The target is an LpdD-like chaperone-like domain-containing protein, possibly a single domain of it: MFRIGFVDTLPGKEPIYLTMNAESIRRVEACAGTGRHVVRAAATVTPDGVIVELLGGERPHVGAVALGMPRPSLEDPSRVSSNVAVVPVLGHKDDEVARPAAARAAQELNRIVVVVAGLHVDRAGPDDIKLLVKNAGTALDRLIELVRQASGGSAC

The starting design is a 94-residue minibinder: RVAVVELLGVRVELDVRDDSVRVTVYDRETGEGFELILKLDGRPKSVKVNLYRSLSVFELDEDNRLTITVTRYDDEDDRRDRRVSRSVVDLDRV

The predicted pose of the binder on its target:
């Protein structure tokens, strides 16, 4: 590890120092489900926010991207709420997973979160979709806990 | 070229350029929102935005018509009671 300091020379300002650590970016992952319904949640944790991948099923892909921005709840200032923007890939419904995941992760972590979601099972029926969504929620729960611990790791 | 649409307390400001539209969408009460840039390339596009007690859906079709649908909820945690308002903007005529 080495340190690089920046000095702000404006009158009346204290110097601002930036300490860079190659290990300041952390990676964690968690899984839920079995067989063709496994969902993997992975996060890259940075000082300013969290990048999340929610991928699973038989052919994981990029089906939607969601950005979650935390804010104080206007209805209960002791709670964190969020604003979310989501972009689906046309022909995919992964935005229905990405949007609530980004909302929840931003709220639970009080951090900016980006979620990429892609869940697929061939010839999926309603029960397959429900199971994938349930497993995505469970994997996300486990991932959020790992992020809160502020360390790298795997729960797969 | 600029246009403004307001639906159920959500304000949408459109800045239409030759090959793109800048969409600024925000909640009037919180002042918080997003800026979206949609390319006008004849391909359909969709974006959904959740803000305070609202969902805004933007749908751009191949003819440069932008459909804006805002759903407003009475409670962020209980979305059963809701109001819906919709506007269609022809971006070629802004």

The site centers on a target strand that includes N83 through P88, with L67, M69 and R71 nearby, a loop carrying L74 and E75, and a helix presenting D95 and R99. The binder lays one of its own strands alongside, so that its K48 and N50 form backbone hydrogen bonds with target V86 and V84. From another strand, binder F34 rests against target L67, M69, N83, V84 and A85. All structures here are computed, and every statement about binding is a prediction drawn from them rather than a measurement.

Each round edits the incumbent, the best binder so far. Round 1 changes E to N at position 29, F to L at position 34 and E to L at position 76. If the binder takes on these edits, its engagement with the target will likely be impaired. The variant cannot be placed reliably, so its contacts are unknown. Leucine may cover less of the patch beneath binder F34, and it cannot keep the salt bridge from binder E76 to target R71.

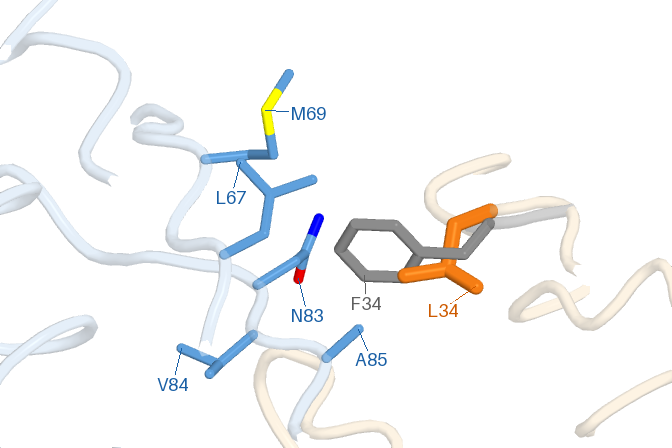
F to L at position 34 is overlaid on the earlier pose, with the old side chain gray, the new one orange, and target L67, M69, N83, V84 and A85 blue. The close-ups each come from a single predicted structure, whose polar contacts are dashed; only those that persist from model to model count as bonds in the text.

Round 2 sets N to K at position 50 against the incumbent, and its predicted binding is inferior. Besides pairing with the target strand, binder N50 hydrogen-bonds to target R99. No dependable pose emerges for the variant, but lysine would bring a positive charge near that arginine, making repulsion a plausible cause.

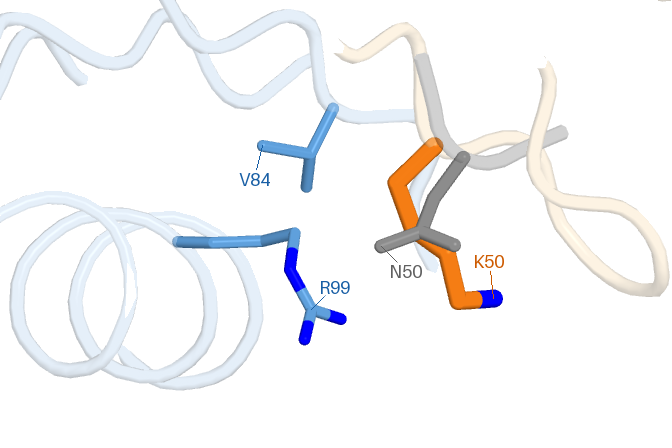
N to K at position 50 is overlaid on the earlier pose beside target V84 and R99.

Round 3 combines P to D at position 44, Y to R at position 52, R to E at position 53 and E to Y at position 76. Taken as a set, these edits appear to disfavor binding in the prediction. In the incumbent, binder Y52 lies against target R71 and L74, while binder R53 and E76 form salt bridges with target E75 and R71. The new arrangement is uncertain, but the edits remove both charge pairings and could put like charges beside both target residues.

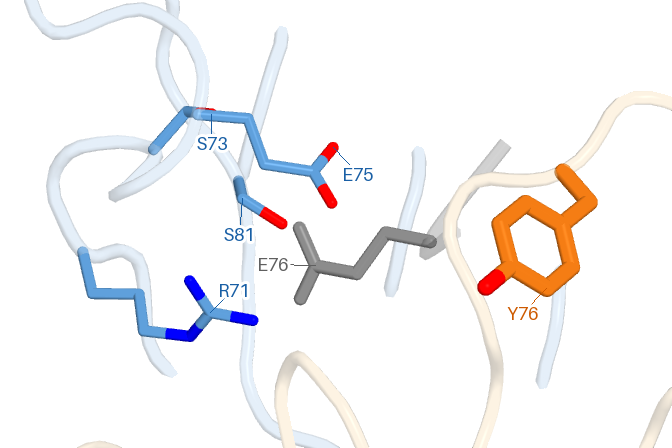
E to Y at position 76 is overlaid on the earlier pose near target R71, S73, E75 and S81.

Round 4 changes E to Y at position 32, S to M at position 46 and N to Y at position 50. It seems from the model that this variant binds less strongly than the incumbent. The original residues hydrogen-bond to target N83, touch target P88 and hydrogen-bond to target R99, respectively. All three replacements are larger, but without a trustworthy pose the loss cannot be traced to any one.

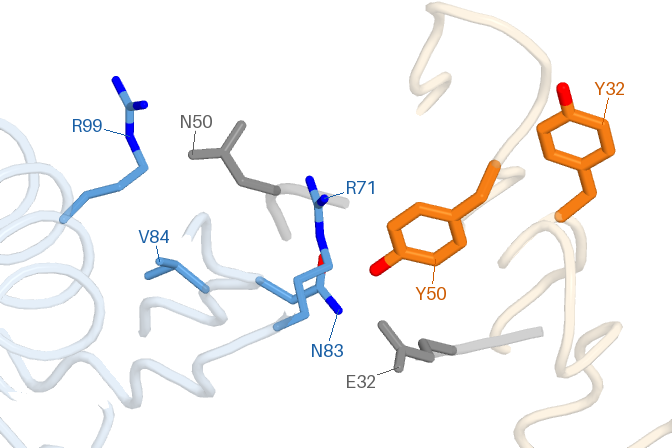
N to Y at position 50 and E to Y at position 32 are overlaid on the earlier pose with target R71, N83, V84 and R99.

Round 5 introduces E to D at position 32, F to M at position 34 and K to E at position 48. These edits are predicted to leave the binder less able to bind the target. The variant's placement is unresolved. Reversing the charge of binder K48 could turn its salt bridge with target D95 into repulsion, though the shorter acid and the missing aromatic ring may also contribute.

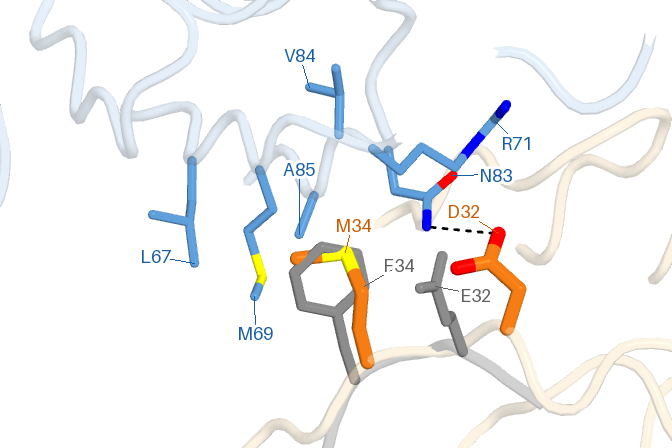
F to M at position 34 and E to D at position 32 appear with target L67, M69, R71, N83, V84 and A85.

With D to N at position 63, in round 6, the binder is expected to bind about as tightly as before. Neither residue keeps contact with the target from this loop, and the starting design remains the incumbent.

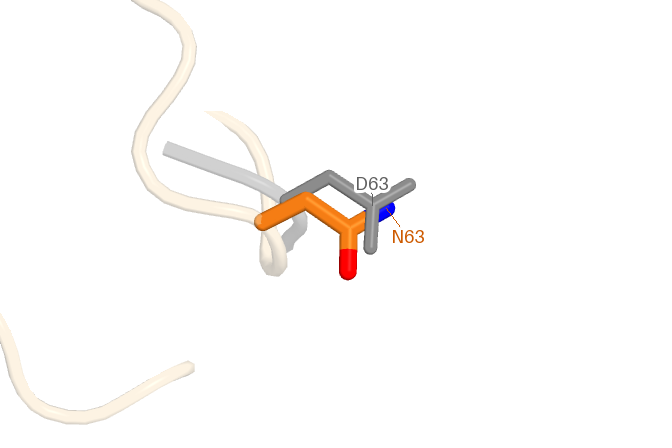
D to N at position 63 is shown with no target residue close enough to draw.

Round 7 changes E to Y at position 32, N to Y at position 50 and L to I at position 51. If the binder adopts them, its predicted engagement is greatly enhanced, and all three carry forward. Binder Y50 keeps the backbone bond to target V84 and now lies against target V84, V86 and R99, plausibly because a ring suits both the valines and the flat arginine group. Binder Y32 still meets target R71 but gives up the hydrogen bond to target N83, which binder I51 touches as leucine did.

Elsewhere, binder Y52 gains a backbone hydrogen bond to target N83, while binder R53 loses its salt bridge and binder K48 and V49 lose some packing. Both tyrosines also occur in round 4, so their value seems to depend on the surrounding residues.

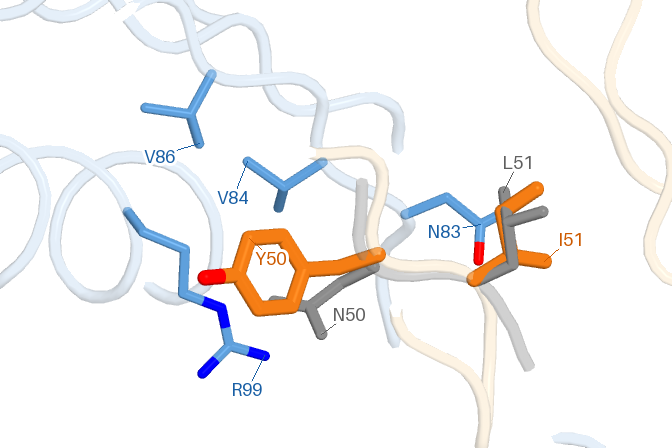
N to Y at position 50 and L to I at position 51 appear with target N83, V84, V86 and R99.

Round 8 compares I to H at position 51 with the incumbent, and its computed binding is far inferior. Binder I51 sits against target N83, whereas the histidine variant finds no convincing position. Isoleucine is branched near the backbone and favors strands, so a polar ring may fit poorly here or unsettle the pairing strand.

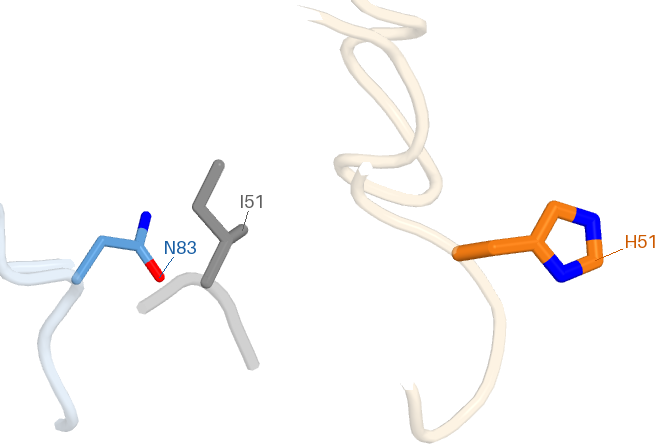
I to H at position 51 is overlaid on the earlier pose beside target N83.

Round 9 combines V to L at position 25, F to L at position 34, I to F at position 51 and R to D at position 80. Together, they appear to strongly disfavor modeled binding. Binder V25 and R80 have no lasting target contacts, while binder F34 and I51 both meet the target strand at N83. The latter two edits are therefore the likelier causes, although the new contacts cannot be determined.

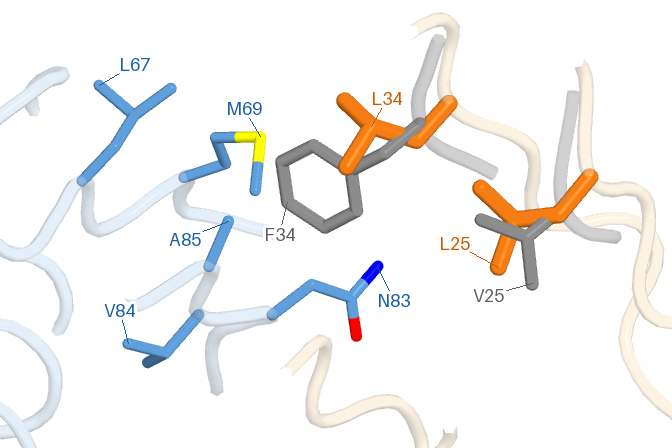
F to L at position 34 and V to L at position 25 appear with target L67, M69, N83, V84 and A85.

Round 10 changes S to M at position 46. The prediction suggests that this variant binds more strongly than the incumbent, which it replaces. Serine only grazes target V86, V87 and P88, while the longer, nonpolar methionine settles against P88, a likely source of the gain. This design differs from the round 4 variant only by isoleucine at position 51, which points to an important role for that residue in this background.

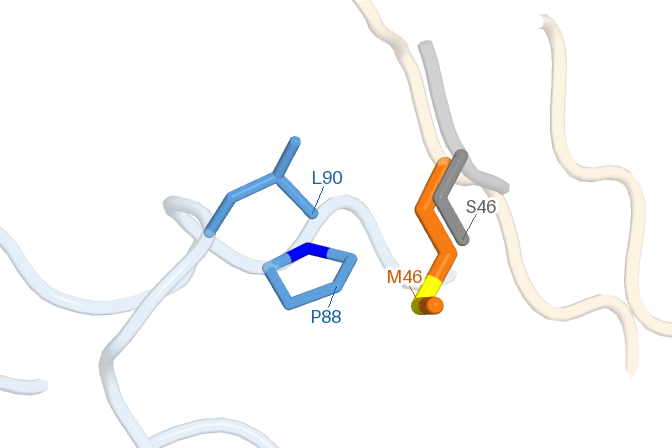
S to M at position 46 appears with target P88 and L90.

Round 11 introduces F to Y at position 34, L to Y at position 36 and Y to N at position 50. They are predicted to leave the binder far less able to bind. Binder Y34 retains its packing, reaches target L67 and hydrogen-bonds to the backbone of target L67 and N83, while binder Y36 stays off the interface. Binder N50 keeps only its backbone bond, losing the ring's contact with target V84, V86 and R99. That loss may outweigh the new bonds, though burying a hydroxyl at position 34 could also carry a cost.

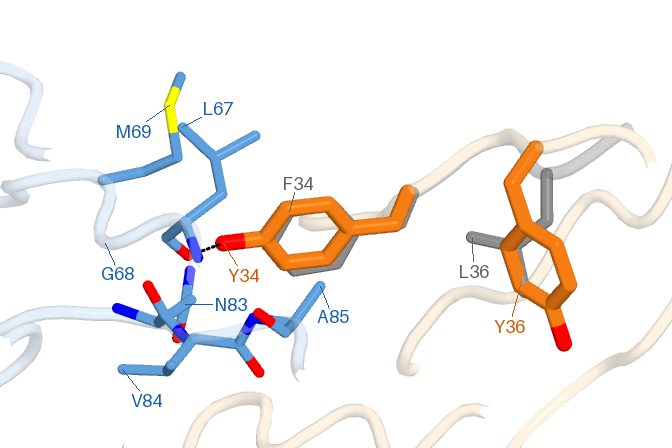
F to Y at position 34 and L to Y at position 36 appear with target L67, G68, M69, N83, V84 and A85.

Round 12 applies D to N at position 63 to the current incumbent. With this edit, the binder is expected to bind about as tightly. The position again lacks a steady partner on the target, and the aspartate stays.

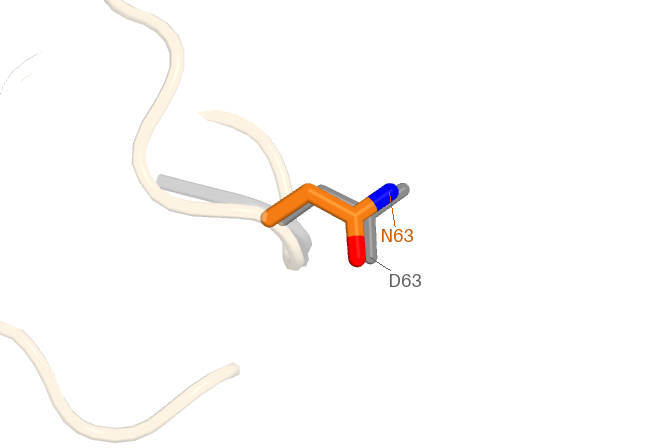
D to N at position 63 is shown without any target residue in drawing range.

Round 13 changes R to P at position 28, Y to F at position 32, M to R at position 46 and Y to N at position 50. If the binder takes these on, its engagement is predicted to be severely impaired. Binder R28 has no persistent contact, but the other edits alter the residues that meet target R71, P88 and the patch around V84. With no reliable pose, lost packing at positions 46 and 50 is only a possible explanation.

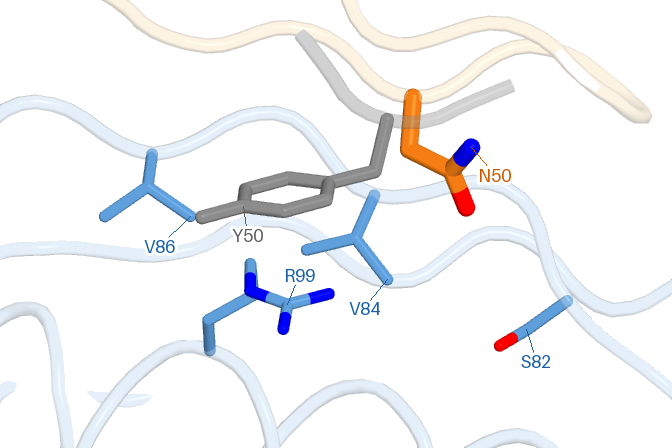
Y to N at position 50 appears with target S82, V84, V86 and R99.

Round 14 combines Y to R at position 26, R to E at position 28, L to F at position 36 and S to A at position 87. Set against the incumbent, the variant has superior predicted binding, and all four edits are kept. None of these binder positions steadily touches the target before or after, so the contacts do not explain the gain.

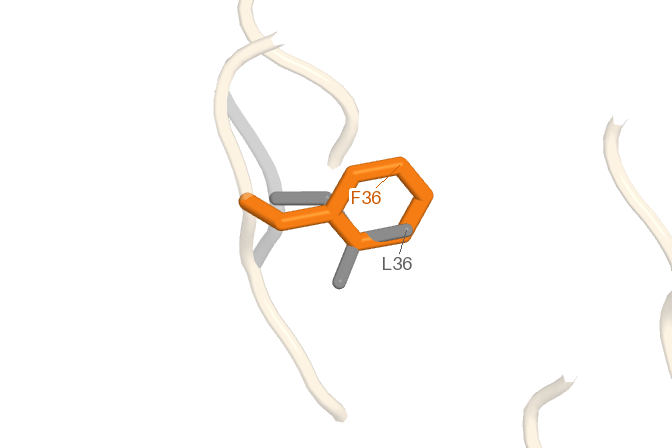
L to F at position 36 is shown with no target residue near enough to include.

Round 15 introduces F to L at position 34, Y to P at position 50 and I to F at position 51. As a group, they appear to weigh heavily against predicted binding. All three original residues touch the target strand, and the variant has no well-defined placement. Proline lacks a backbone amide hydrogen and distorts strands, so it may disrupt the pairing with target V84, although its effect is not isolated.

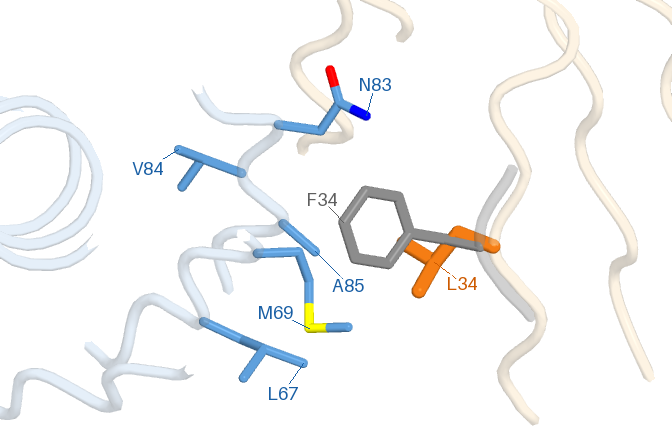
F to L at position 34 is overlaid on the earlier pose among target L67, M69, N83, V84 and A85.

Round 16 changes Y to L at position 32, F to L at position 34, M to F at position 46 and Y to L at position 50. As modeled, the variant seems to bind far less strongly than the incumbent. The three replaced rings cover target R71, M69, R99 and much of the paired strand. The new contacts are uncertain, but leucine may be a poor substitute for such broad, flat surfaces, and phenylalanine may fit target P88 less well.

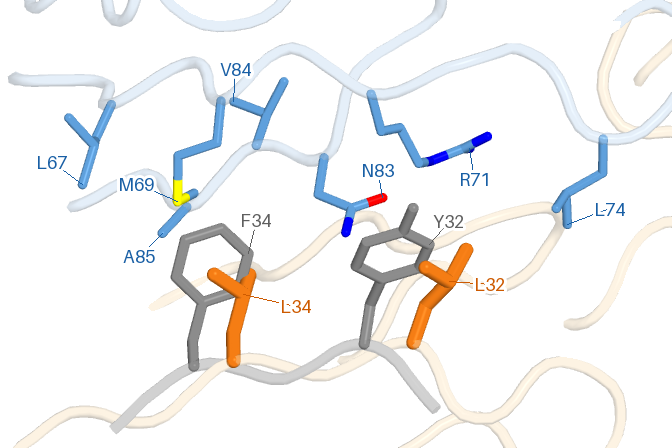
F to L at position 34 and Y to L at position 32 appear with target L67, M69, R71, L74, N83, V84 and A85.

Round 17 brings F to H at position 34, Y to H at position 50 and E to Y at position 76. These edits are expected to leave the binder much less able to bind. No clear pose results. Histidine is smaller and more polar than the rings it replaces and may suit target M69, V84 and V86 poorly, while tyrosine cannot reproduce the salt bridge to target R71.

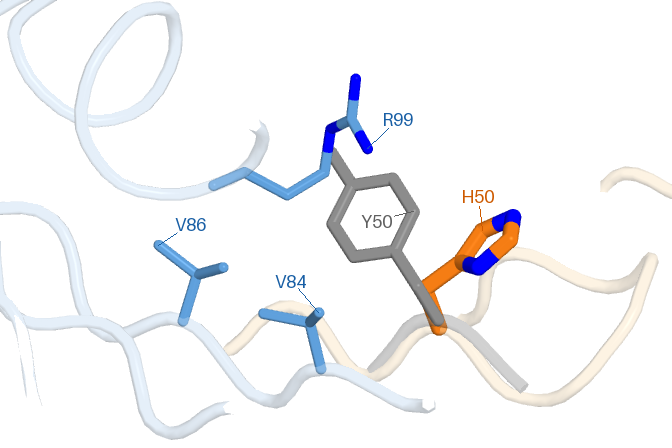
Y to H at position 50 is overlaid on the earlier pose beside target V84, V86 and R99.

With T to S at position 30, in round 18, the binder is expected to bind about as tightly as the incumbent. Binder T30 rests on target L74, and serine, lacking the methyl group, only brushes it. That contact seems to contribute little, and the threonine stays.

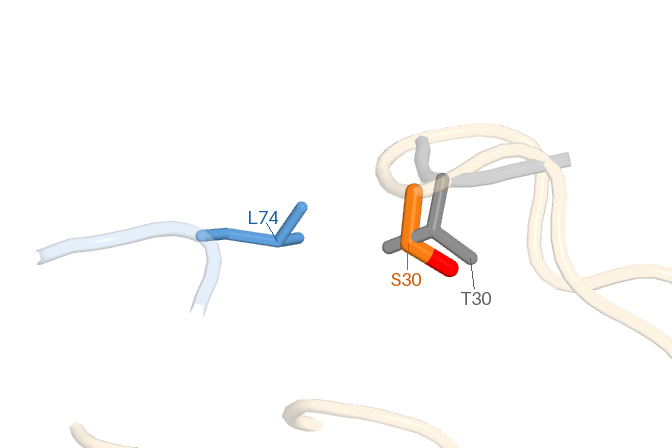
T to S at position 30 appears with target L74.

The best design overall comes from round 14, includes the edits of rounds 7 and 10, and is predicted to bind far better than the start, with a confidently modeled interface: RVAVVELLGVRVELDVRDDSVRVTVRDEETGYGFEFILKLDGRPKMVKVYIYRSLSVFELDEDNRLTITVTRYDDEDDRRDRRVSRAVVDLDRV

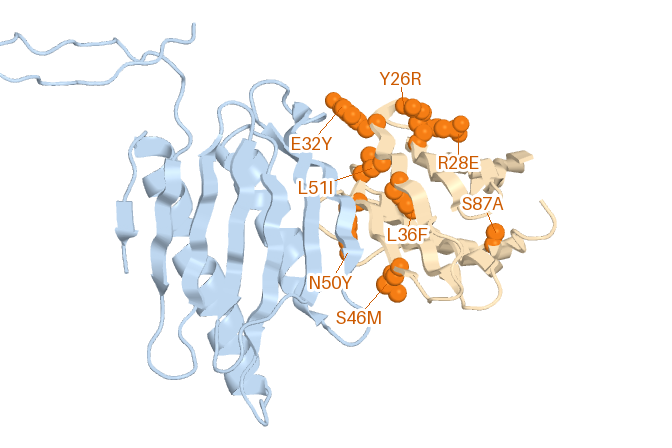
The whole final complex shows the target in pale blue, the binder in pale orange and the side chains that differ from the start as orange spheres.

The predictions favor a binder strand that pairs with target V84 and V86 and covers the surrounding surface. Along it, they favor methionine at position 46 against target P88, tyrosine at 50 across target V84, V86 and R99, and isoleucine at 51 beside target N83. The best design also places Y32 and Y52 against target R71 and F34 over target M69 and N83 through A85, with salt bridges from its K48 to target D95 and its E76 to target R71. Support is most direct for binder M46 and I51, since the other preferences rest on combined edits.

The predictions argue against lysine at binder position 50 and against histidine or leucine at 51. Less directly, they disfavor replacing binder F34 or Y50, putting proline in the pairing strand, and removing the charges that complement target D95 and R71.